Interviewer: What surface of the target does this minibinder cover?

Designer: It covers several strands, a helix face and nearby loops of a glycosyltransferase 2-like domain-containing protein from Cyanophyceae. All structures and outcomes here are computed, with no binding measurements behind them.

Interviewer: The target sequence is: MNSLLTIAIPTFNRTHLLDKQLAWLANSIRGFESDCEVIISDNCSTDETKEVIQKWQHAFAATQLRINRNRENIGAIKNIAYCINNATSKYVWTISDDDTIYAKTLADVLQVLRDNADLSLLILNFSNFNIKTNQQRFTRCFDIENDDVNPNGKG

The 78-residue binder starts as: MSYKIFFLPFIIFNTEKPDAELKYDPEKNEFVLYFNGSPKSLKYLYDFFKALEDAGILKVEYDEDTGEFTLSEADDDD

Structure prediction before any mutation:
């Protein structure tokens, strides 16, 4: 059973930022656990990153969670590429350990992905998501057969 | 090495469709977005990346011959 969305978090030596991001994810994924795969890829951190990941594992018990630790620091770009190459879901969303993401964004993303024909690409307008209680607005969806899909076409 | 803002949180892509594919280029250690869509969609995507570049979020180059966007880290000005 393949999930709809892989959420990938590459990280390196930023324990406090990762802790905050995993708290956001644990809260946001509630009710959507069967829709998501989560990949956490630790780029051979030397701080408390391993302990922080272990702390949060129980919060993701109902989620398909995959934890990777690289044998050496391979650089940020290759760590991200690892996440993308190992994702098993139809869609992939890579989130840094320090991105600020509004409270409703994950639910809105999942709704757009469920409601639209097989999208090729979904682009988020990050600057438009600033209130944790408001629905997000998406700028564009791309599909080979359709150039522009408007999720708000009903008005 | 830590990047301040990385472009990937703005992009959710379909792993089953090759016409909008984000690939890692090992020779340049960069991500390349291949896009094979209509001219209208291409113009929107180009304008979107240029807006992000103007905001200092990323650097973008577009190769008309290959249809590829090269997306890299914005300059780190301390």
């Amino acid at each position: 059973m393949n999930s709809l969305l892989t959420i990938a978090i590459p990280t390196f030596n930023r324990t406090h930022l990762l802790d905050k991001q995993l708290a956001w994810l644990a809260n946001s994924i509630r009710g959507f656990e069967s829709d998501c795969e989560v990949i956490i890829s630790d780029n051979c951190s030397t701080d408390e990153t391993k302990e922080v990941i272990q702390k949060w594992q129980h919060a993701f018990a109902a989620t398909q969670l995959r934890i990777n630790r690289n044998r050496e620091n391979i650089g940020a770009i290759k760590n991200i590429a690892y996440c993308i190459n190992n994702a098993t879901s139809k869609y992939v969303w890579t989130i840094s350990d320090d991105d600020t993401i509004y409270a409703k964004t994950l639910a809105d993303v999942l709704q757009v992905l469920r409601d639209n024909a097989d999208l090729s690409l979904l682009i988020l307008n990050f600057s438009n998501f600033n209130i944790k209680t408001n629905q997000q607005r998406f700028t564009r969806c791309f599909d080979i057969e359709n150039d522009d899909v408007n999720p708000n076409g009903k008005g | 090495m830590s990047y301040k803002i990385f472009f990937l949180p703005f992009i959710i892509f379909n792993t089953e469709k090759p016409d909008a594919e984000l690939k890692y280029d090992p020779e340049k250690n960069e991500f390349v977005l291949y896009f094979n869509g209509s001219p209208k969609s291409l113009k929107y995507l180009y304008d979107f990346f240029k807006a992000l570049e103007d905001a200092g979020i990323l650097k973008v180059e577009y190769d008309e011959d290959t249809g590829e966007f090269t997306l890299s880290e914005a300059d780190d000005d301390d």

What does A20→M do?

Designer: Binder A20, in the second strand, touches target S120 and L121. The edit is predicted to be neutral. Methionine also reaches target I144, and binder E73 meets target I77, but these additions apparently count for little. The start remains the running best, which only a superior variant replaces.

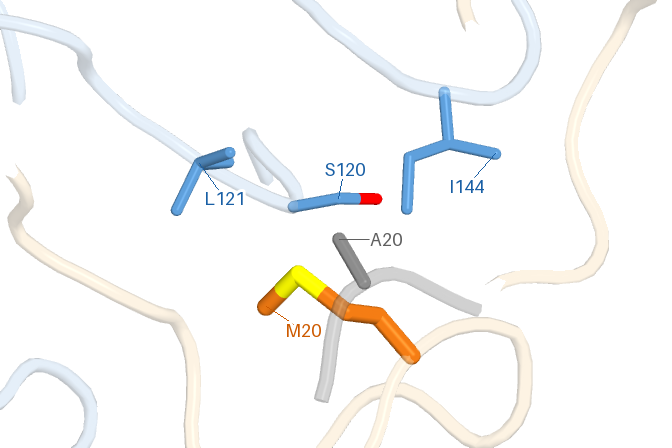
A20→M beside target S120, L121 and I144, with the old side chain gray, the new one orange and target residues blue. Here and below, any dashes link polar atoms that lie close in one sampled model; the description keeps to bonds found in a majority of the models.

Interviewer: And F13→Y, in the first strand?

Designer: F13 contacts target I84 and V92, sharing a backbone hydrogen bond with V92. Predicted affinity holds steady. Tyrosine leaves I84 but keeps both V92 interactions, which may be enough.

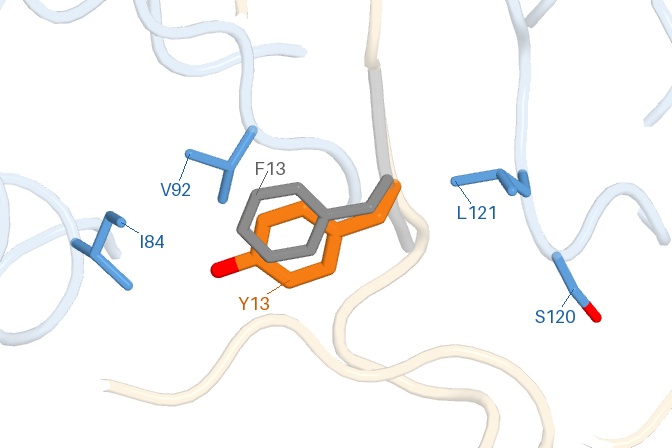
F13→Y with target I84 and V92.

Interviewer: What about F31→M?

Designer: From the third strand, F31 lies against target helix residues I77, I80, A81 and I84. The variant comes out level in the prediction. Methionine retains only I77, though binder L22 now meets I84 and might partly compensate.

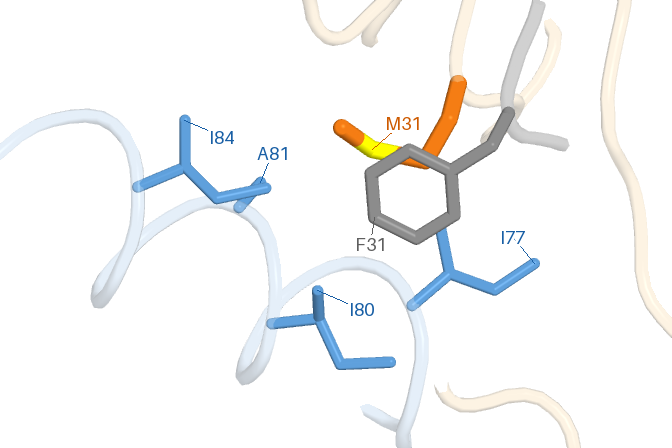
F31→M with target I77, I80, A81 and I84.

Interviewer: How do I5→P and S41→E fare together?

Designer: Loop residue I5 has no lasting target contact, while S41, in the first helix, touches target F142 and hydrogen-bonds to the backbone of target D147. Predicted affinity rises, making this the running best. Neither new residue holds a contact, the binder shifts, and its S38 loses a hydrogen bond to D147. The contacts don't explain the gain, and neither edit can be credited alone.

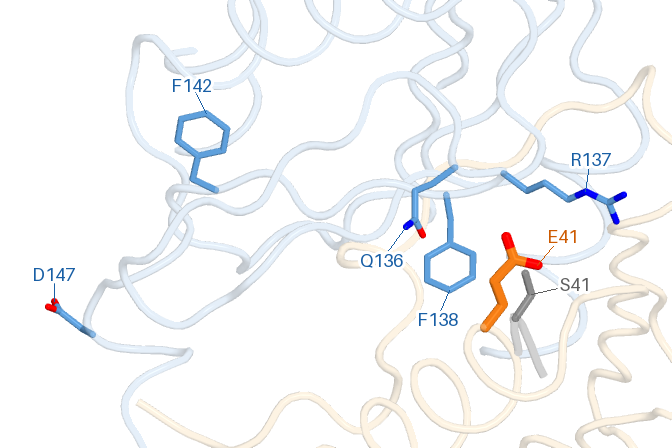
S41→E with target F142 and D147.

Interviewer: What happens with F48→Y?

Designer: F48, in the same helix, rests against target I123. The score is about the same. Tyrosine keeps that contact in a shifted pose, with binder F7 meeting target S96, so there seems to be room for the hydroxyl.

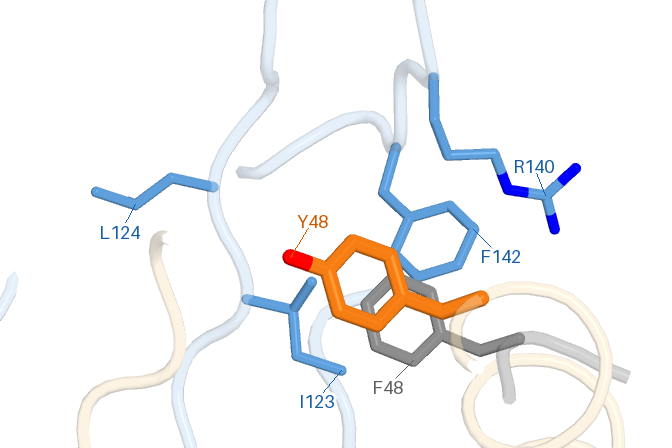
F48→Y with target I123 and L124.

Interviewer: And I12→V?

Designer: First-strand I12 sits among target Y91, W93, V109, L122 and L124. The edit is predicted to be neutral. Valine trades V109 and L124 for target L113 and keeps the backbone bond to L122, suggesting that a smaller branched hydrophobe suffices.

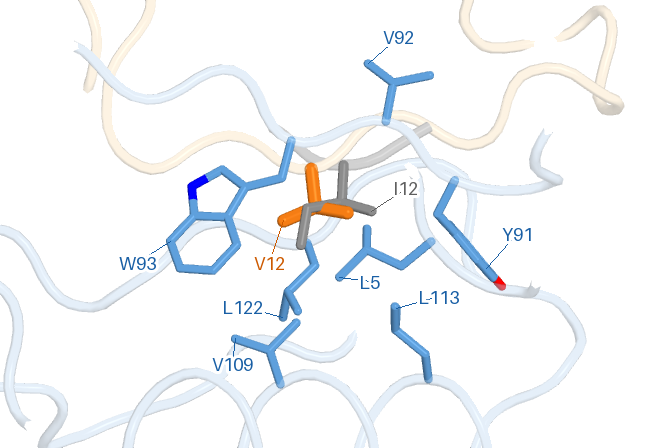
I12→V with target Y91, W93, V109, L113 and L122.

Interviewer: What does L22→I change?

Designer: L22, in the second strand, only grazes target I84. Predicted affinity is essentially unchanged. Isoleucine is just as peripheral, which probably makes its branching unimportant.

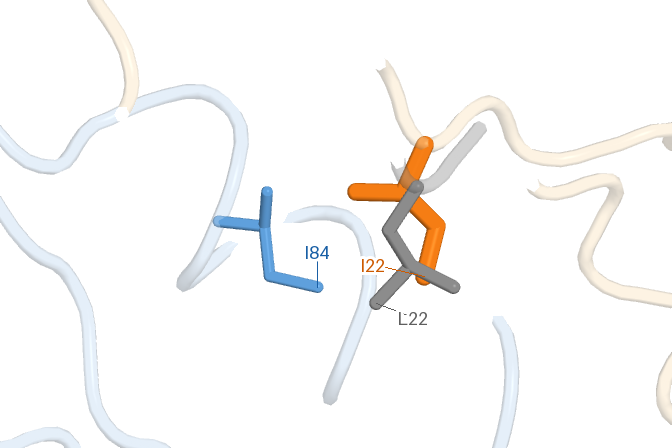
L22→I with target I84.

Interviewer: How about N29→F?

Designer: Third-strand N29 leans on target I77. This variant is inferior by the score. The binder shifts and phenylalanine hardly reaches I77, so the bulky ring may fit poorly despite having a hydrophobic neighbour.

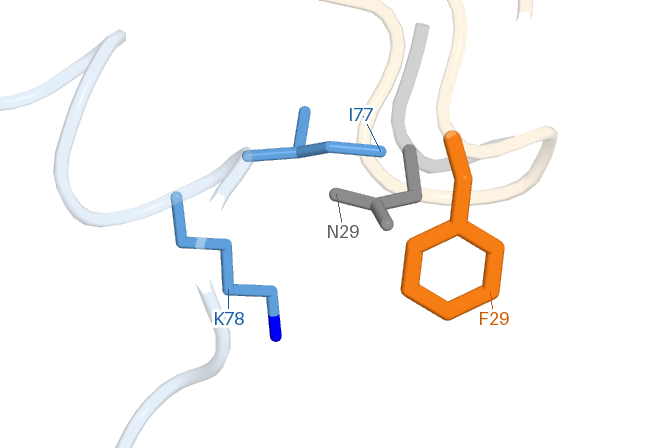
N29→F with target I77 and K78.

Interviewer: And F35→Y, further along that strand?

Designer: F35 has no consistent target contact in the running best. The two designs are about even in the prediction. Tyrosine touches target L121 in an altered pose, apparently adding little.

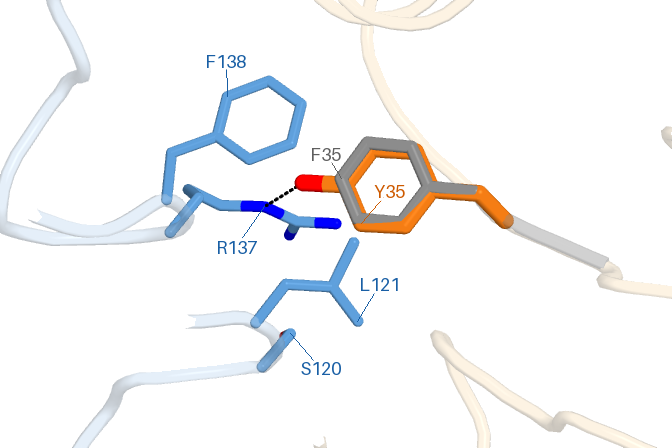
F35→Y with target S120 and L121.

Interviewer: What follows from D19→A?

Designer: Loop residue D19 hydrogen-bonds to target S120. Predicted affinity falls sharply. Alanine merely brushes S120, and the binder moves. A methyl group cannot accept a hydrogen bond, so the carboxylate probably helps anchor this loop.

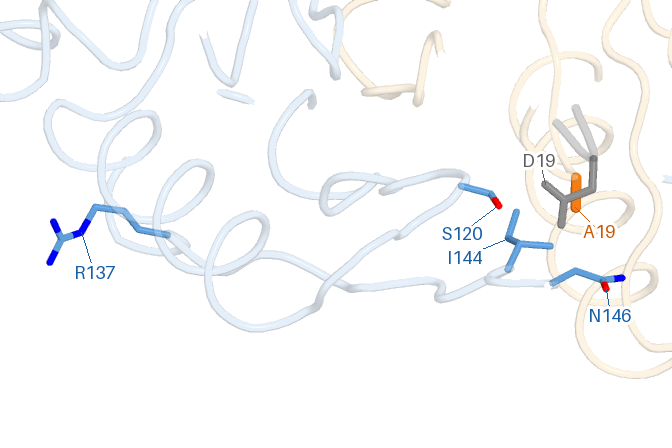
D19→A with target S120 and I144.

Interviewer: What about T15→L?

Designer: T15, just past the first strand, touches target K90 and V92 and hydrogen-bonds to the backbones of target S89 and K90. The edit is expected to enhance affinity and joins the running best. Leucine gives up the side-chain hydrogen bonds but keeps the backbone pairing with K90 and the V92 contact. In the shifted pose, a larger nonpolar group may suit that valine better.

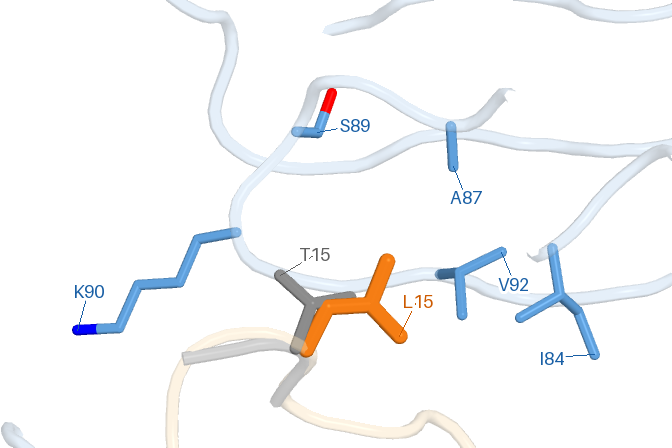
T15→L with target S89, K90 and V92.

Interviewer: And N14→A together with D78→N?

Designer: First-strand N14 contacts target K90, Y91 and S120 and hydrogen-bonds to the backbone of target L119. The binder's terminal D78 has no stable target partner. The pair comes out behind in the prediction. Alanine loses K90 and L119, binder E16 leaves K90, and binder K17 loses its salt bridge to target D118. Since N78 also stays free, position 14 is the likelier cause, though this variant doesn't separate them.

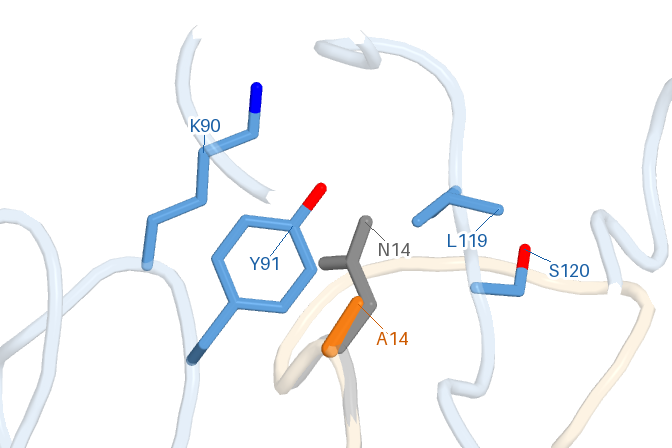
N14→A with target K90, Y91, L119 and S120.

Interviewer: What does S38→T do?

Designer: Loop residue S38 now makes no persistent target contact. The variant is superior by the score and becomes the running best. Threonine makes none either, although binder F13 gains contact with target V92. Any benefit may be indirect, as the contacts offer no clear explanation.

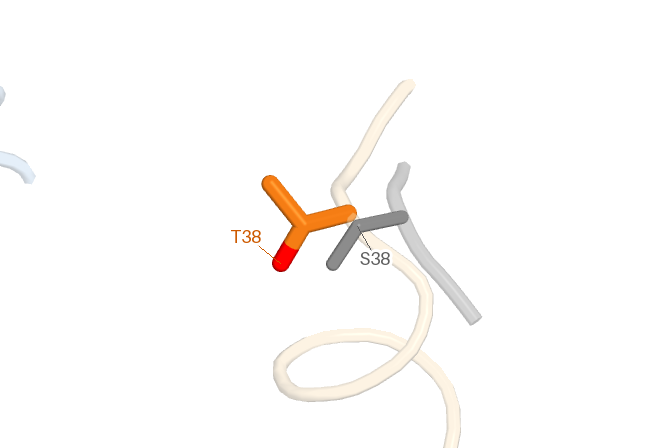
S38→T, with no target residue near enough to draw.

Interviewer: How does F35→Y fare in this background?

Designer: Here F35 already touches target L121. The edit is again predicted to be neutral. Tyrosine keeps L121, while binder F13 loses its packing against target V92. The hydroxyl seems to offer nothing in either setting.

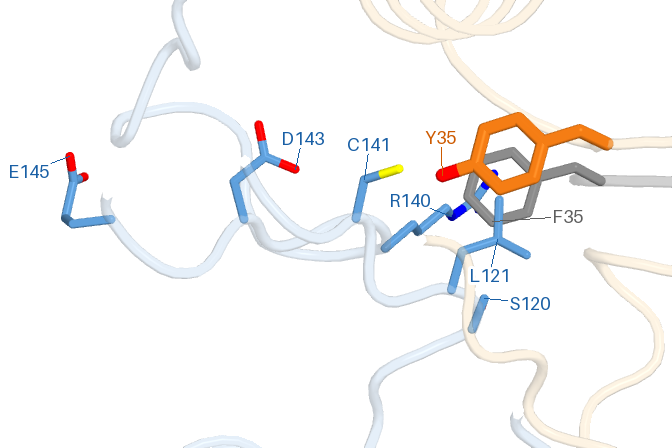
F35→Y with target S120, L121 and D143.

Interviewer: What about F10→Q with I11→L?

Designer: Loop residue F10 lies against target L124 and F126, with a backbone bond to L124. First-strand I11 touches target L121 and I123. Together the edits are expected to reduce affinity. Both new residues keep those partners, though binder F13 stops nestling against target V92. A poorer hydrophobic fit is plausible, but either edit could be responsible.

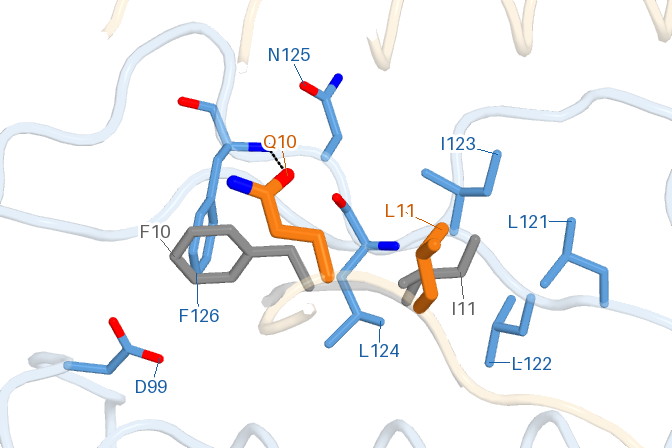
F10→Q and I11→L with target L121, I123, L124 and F126.

Interviewer: And F13→I with D78→N?

Designer: F13 touches target V92 and pairs with its backbone, while D78 remains unengaged. Predicted affinity falls. Isoleucine keeps the backbone bond but contacts target L121 instead, and N78 finds no partner. As the pose changes, binder P9 gains contacts while binder F7, L8 and F10 lose some. Given that tyrosine is tolerated, position 13 may prefer a ring, although the second edit leaves doubt.

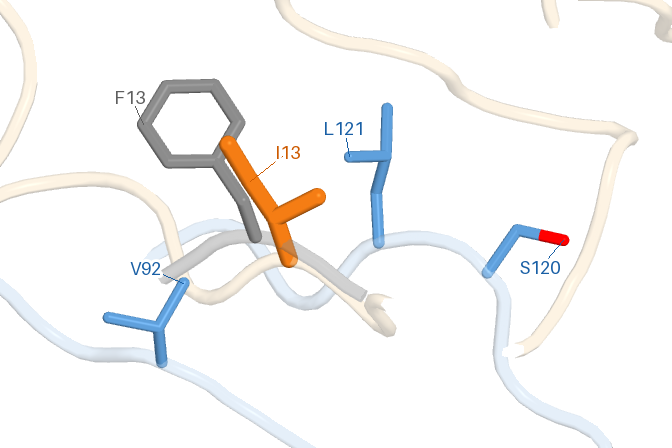
F13→I with target V92, S120 and L121.

Interviewer: What does F10→Q do alone?

Designer: F10 again starts against target L124 and F126. The edit is predicted to be deleterious. Glutamine holds L124 but loses F126, binder I11 leaves target L121 and I123, and binder L8 loses its backbone bond to target T94. The aromatic ring probably helps seat this whole stretch. The loss therefore doesn't require I11→L, whose own effect remains unknown.

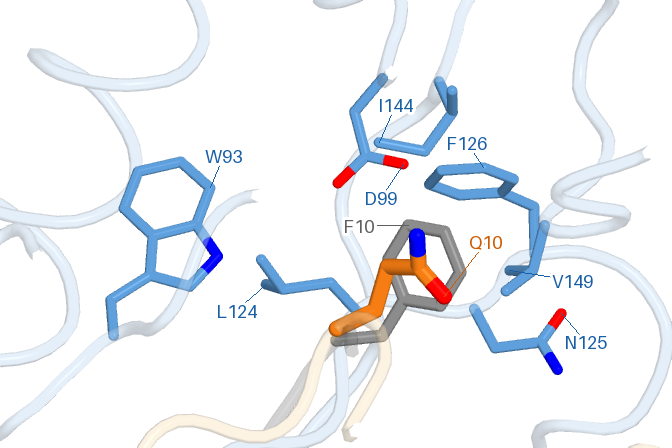
F10→Q with target L124 and F126.

Interviewer: And N14→A by itself?

Designer: In the running best, N14 touches target K90, Y91 and S120 and hydrogen-bonds to target D118 and the L119 backbone. The variant comes out far behind in the prediction. Alanine keeps Y91 and the backbone pairing with S120, but loses K90 and both side-chain bonds, and the binder shifts. The amide, able to donate and accept hydrogen bonds, likely secures this end of the strand.

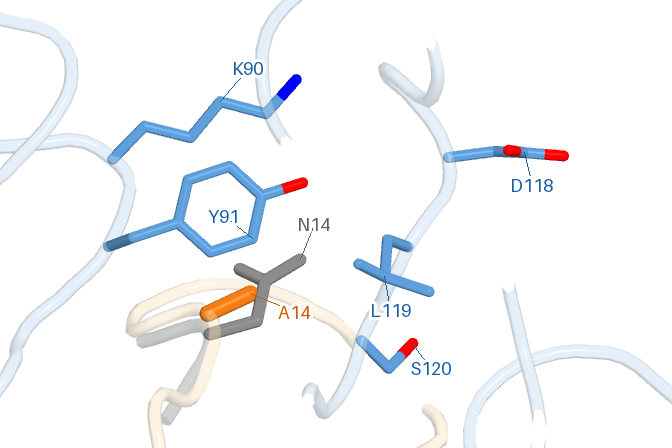
N14→A with target K90, Y91, D118, L119 and S120.

Interviewer: How about F31→L?

Designer: F31 still spans target I77, I80, A81 and I84. The variant is inferior by the score. Leucine keeps only I77 while binder L22 meets I84, just as with the neutral methionine, so lost helix coverage alone can't explain it. This time the pose also moves, and binder L8, F13 and N29 lose contacts. Leucine's branched shape may adapt less readily, or the different background may matter.

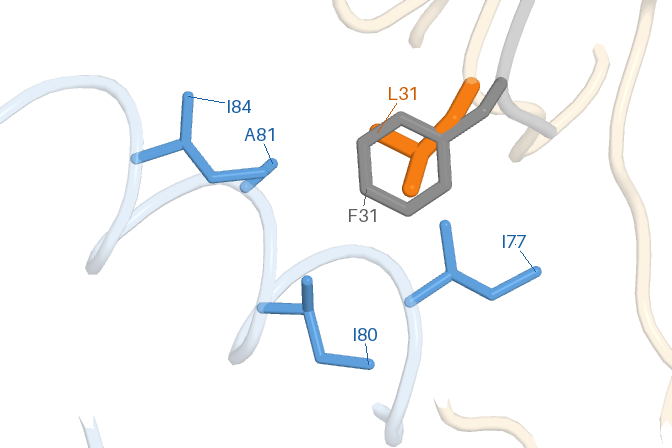
F31→L with target I77, I80, A81 and I84.

Interviewer: Which design is best overall?

Designer: The one carrying I5→P, T15→L, S38→T and S41→E. It is far superior to the start by the score, and its interface is predicted with confidence.

Its sequence is: MSYKPFFLPFIIFNLEKPDAELKYDPEKNEFVLYFNGTPKELKYLYDFFKALEDAGILKVEYDEDTGEFTLSEADDDD

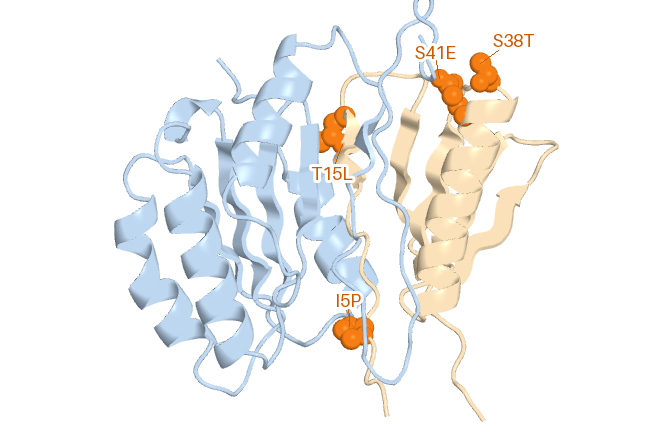
The final complex, with the target pale blue, the binder pale orange and side chains that differ from the start as orange spheres.

Interviewer: So what does this target want from a binder?

Designer: The predictions favor a binder segment, positions 10 to 15, whose backbone pairs with target K90, V92, S120, L122 and L124. They most strongly favor keeping the binder's polar N14 and D19, which hydrogen-bond to the target loop from D118 to S120. Around these they favor hydrophobic binder residues: F10 against target F126, isoleucine or valine at 12 beside target Y91 and W93, and L15 and probably an aromatic at 13 against target V92. Binder F31 covers the target helix, with methionine tolerated in the starting background.

The predictions also favor binder T38 and the P5 and E41 pair, though none holds a target contact. Tyrosine at binder position 13, 35 or 48 brings no predicted gain. The binder changes to avoid are alanine at 14 or 19 above all, then glutamine at 10, phenylalanine at 29, leucine at 31 and possibly isoleucine at 13.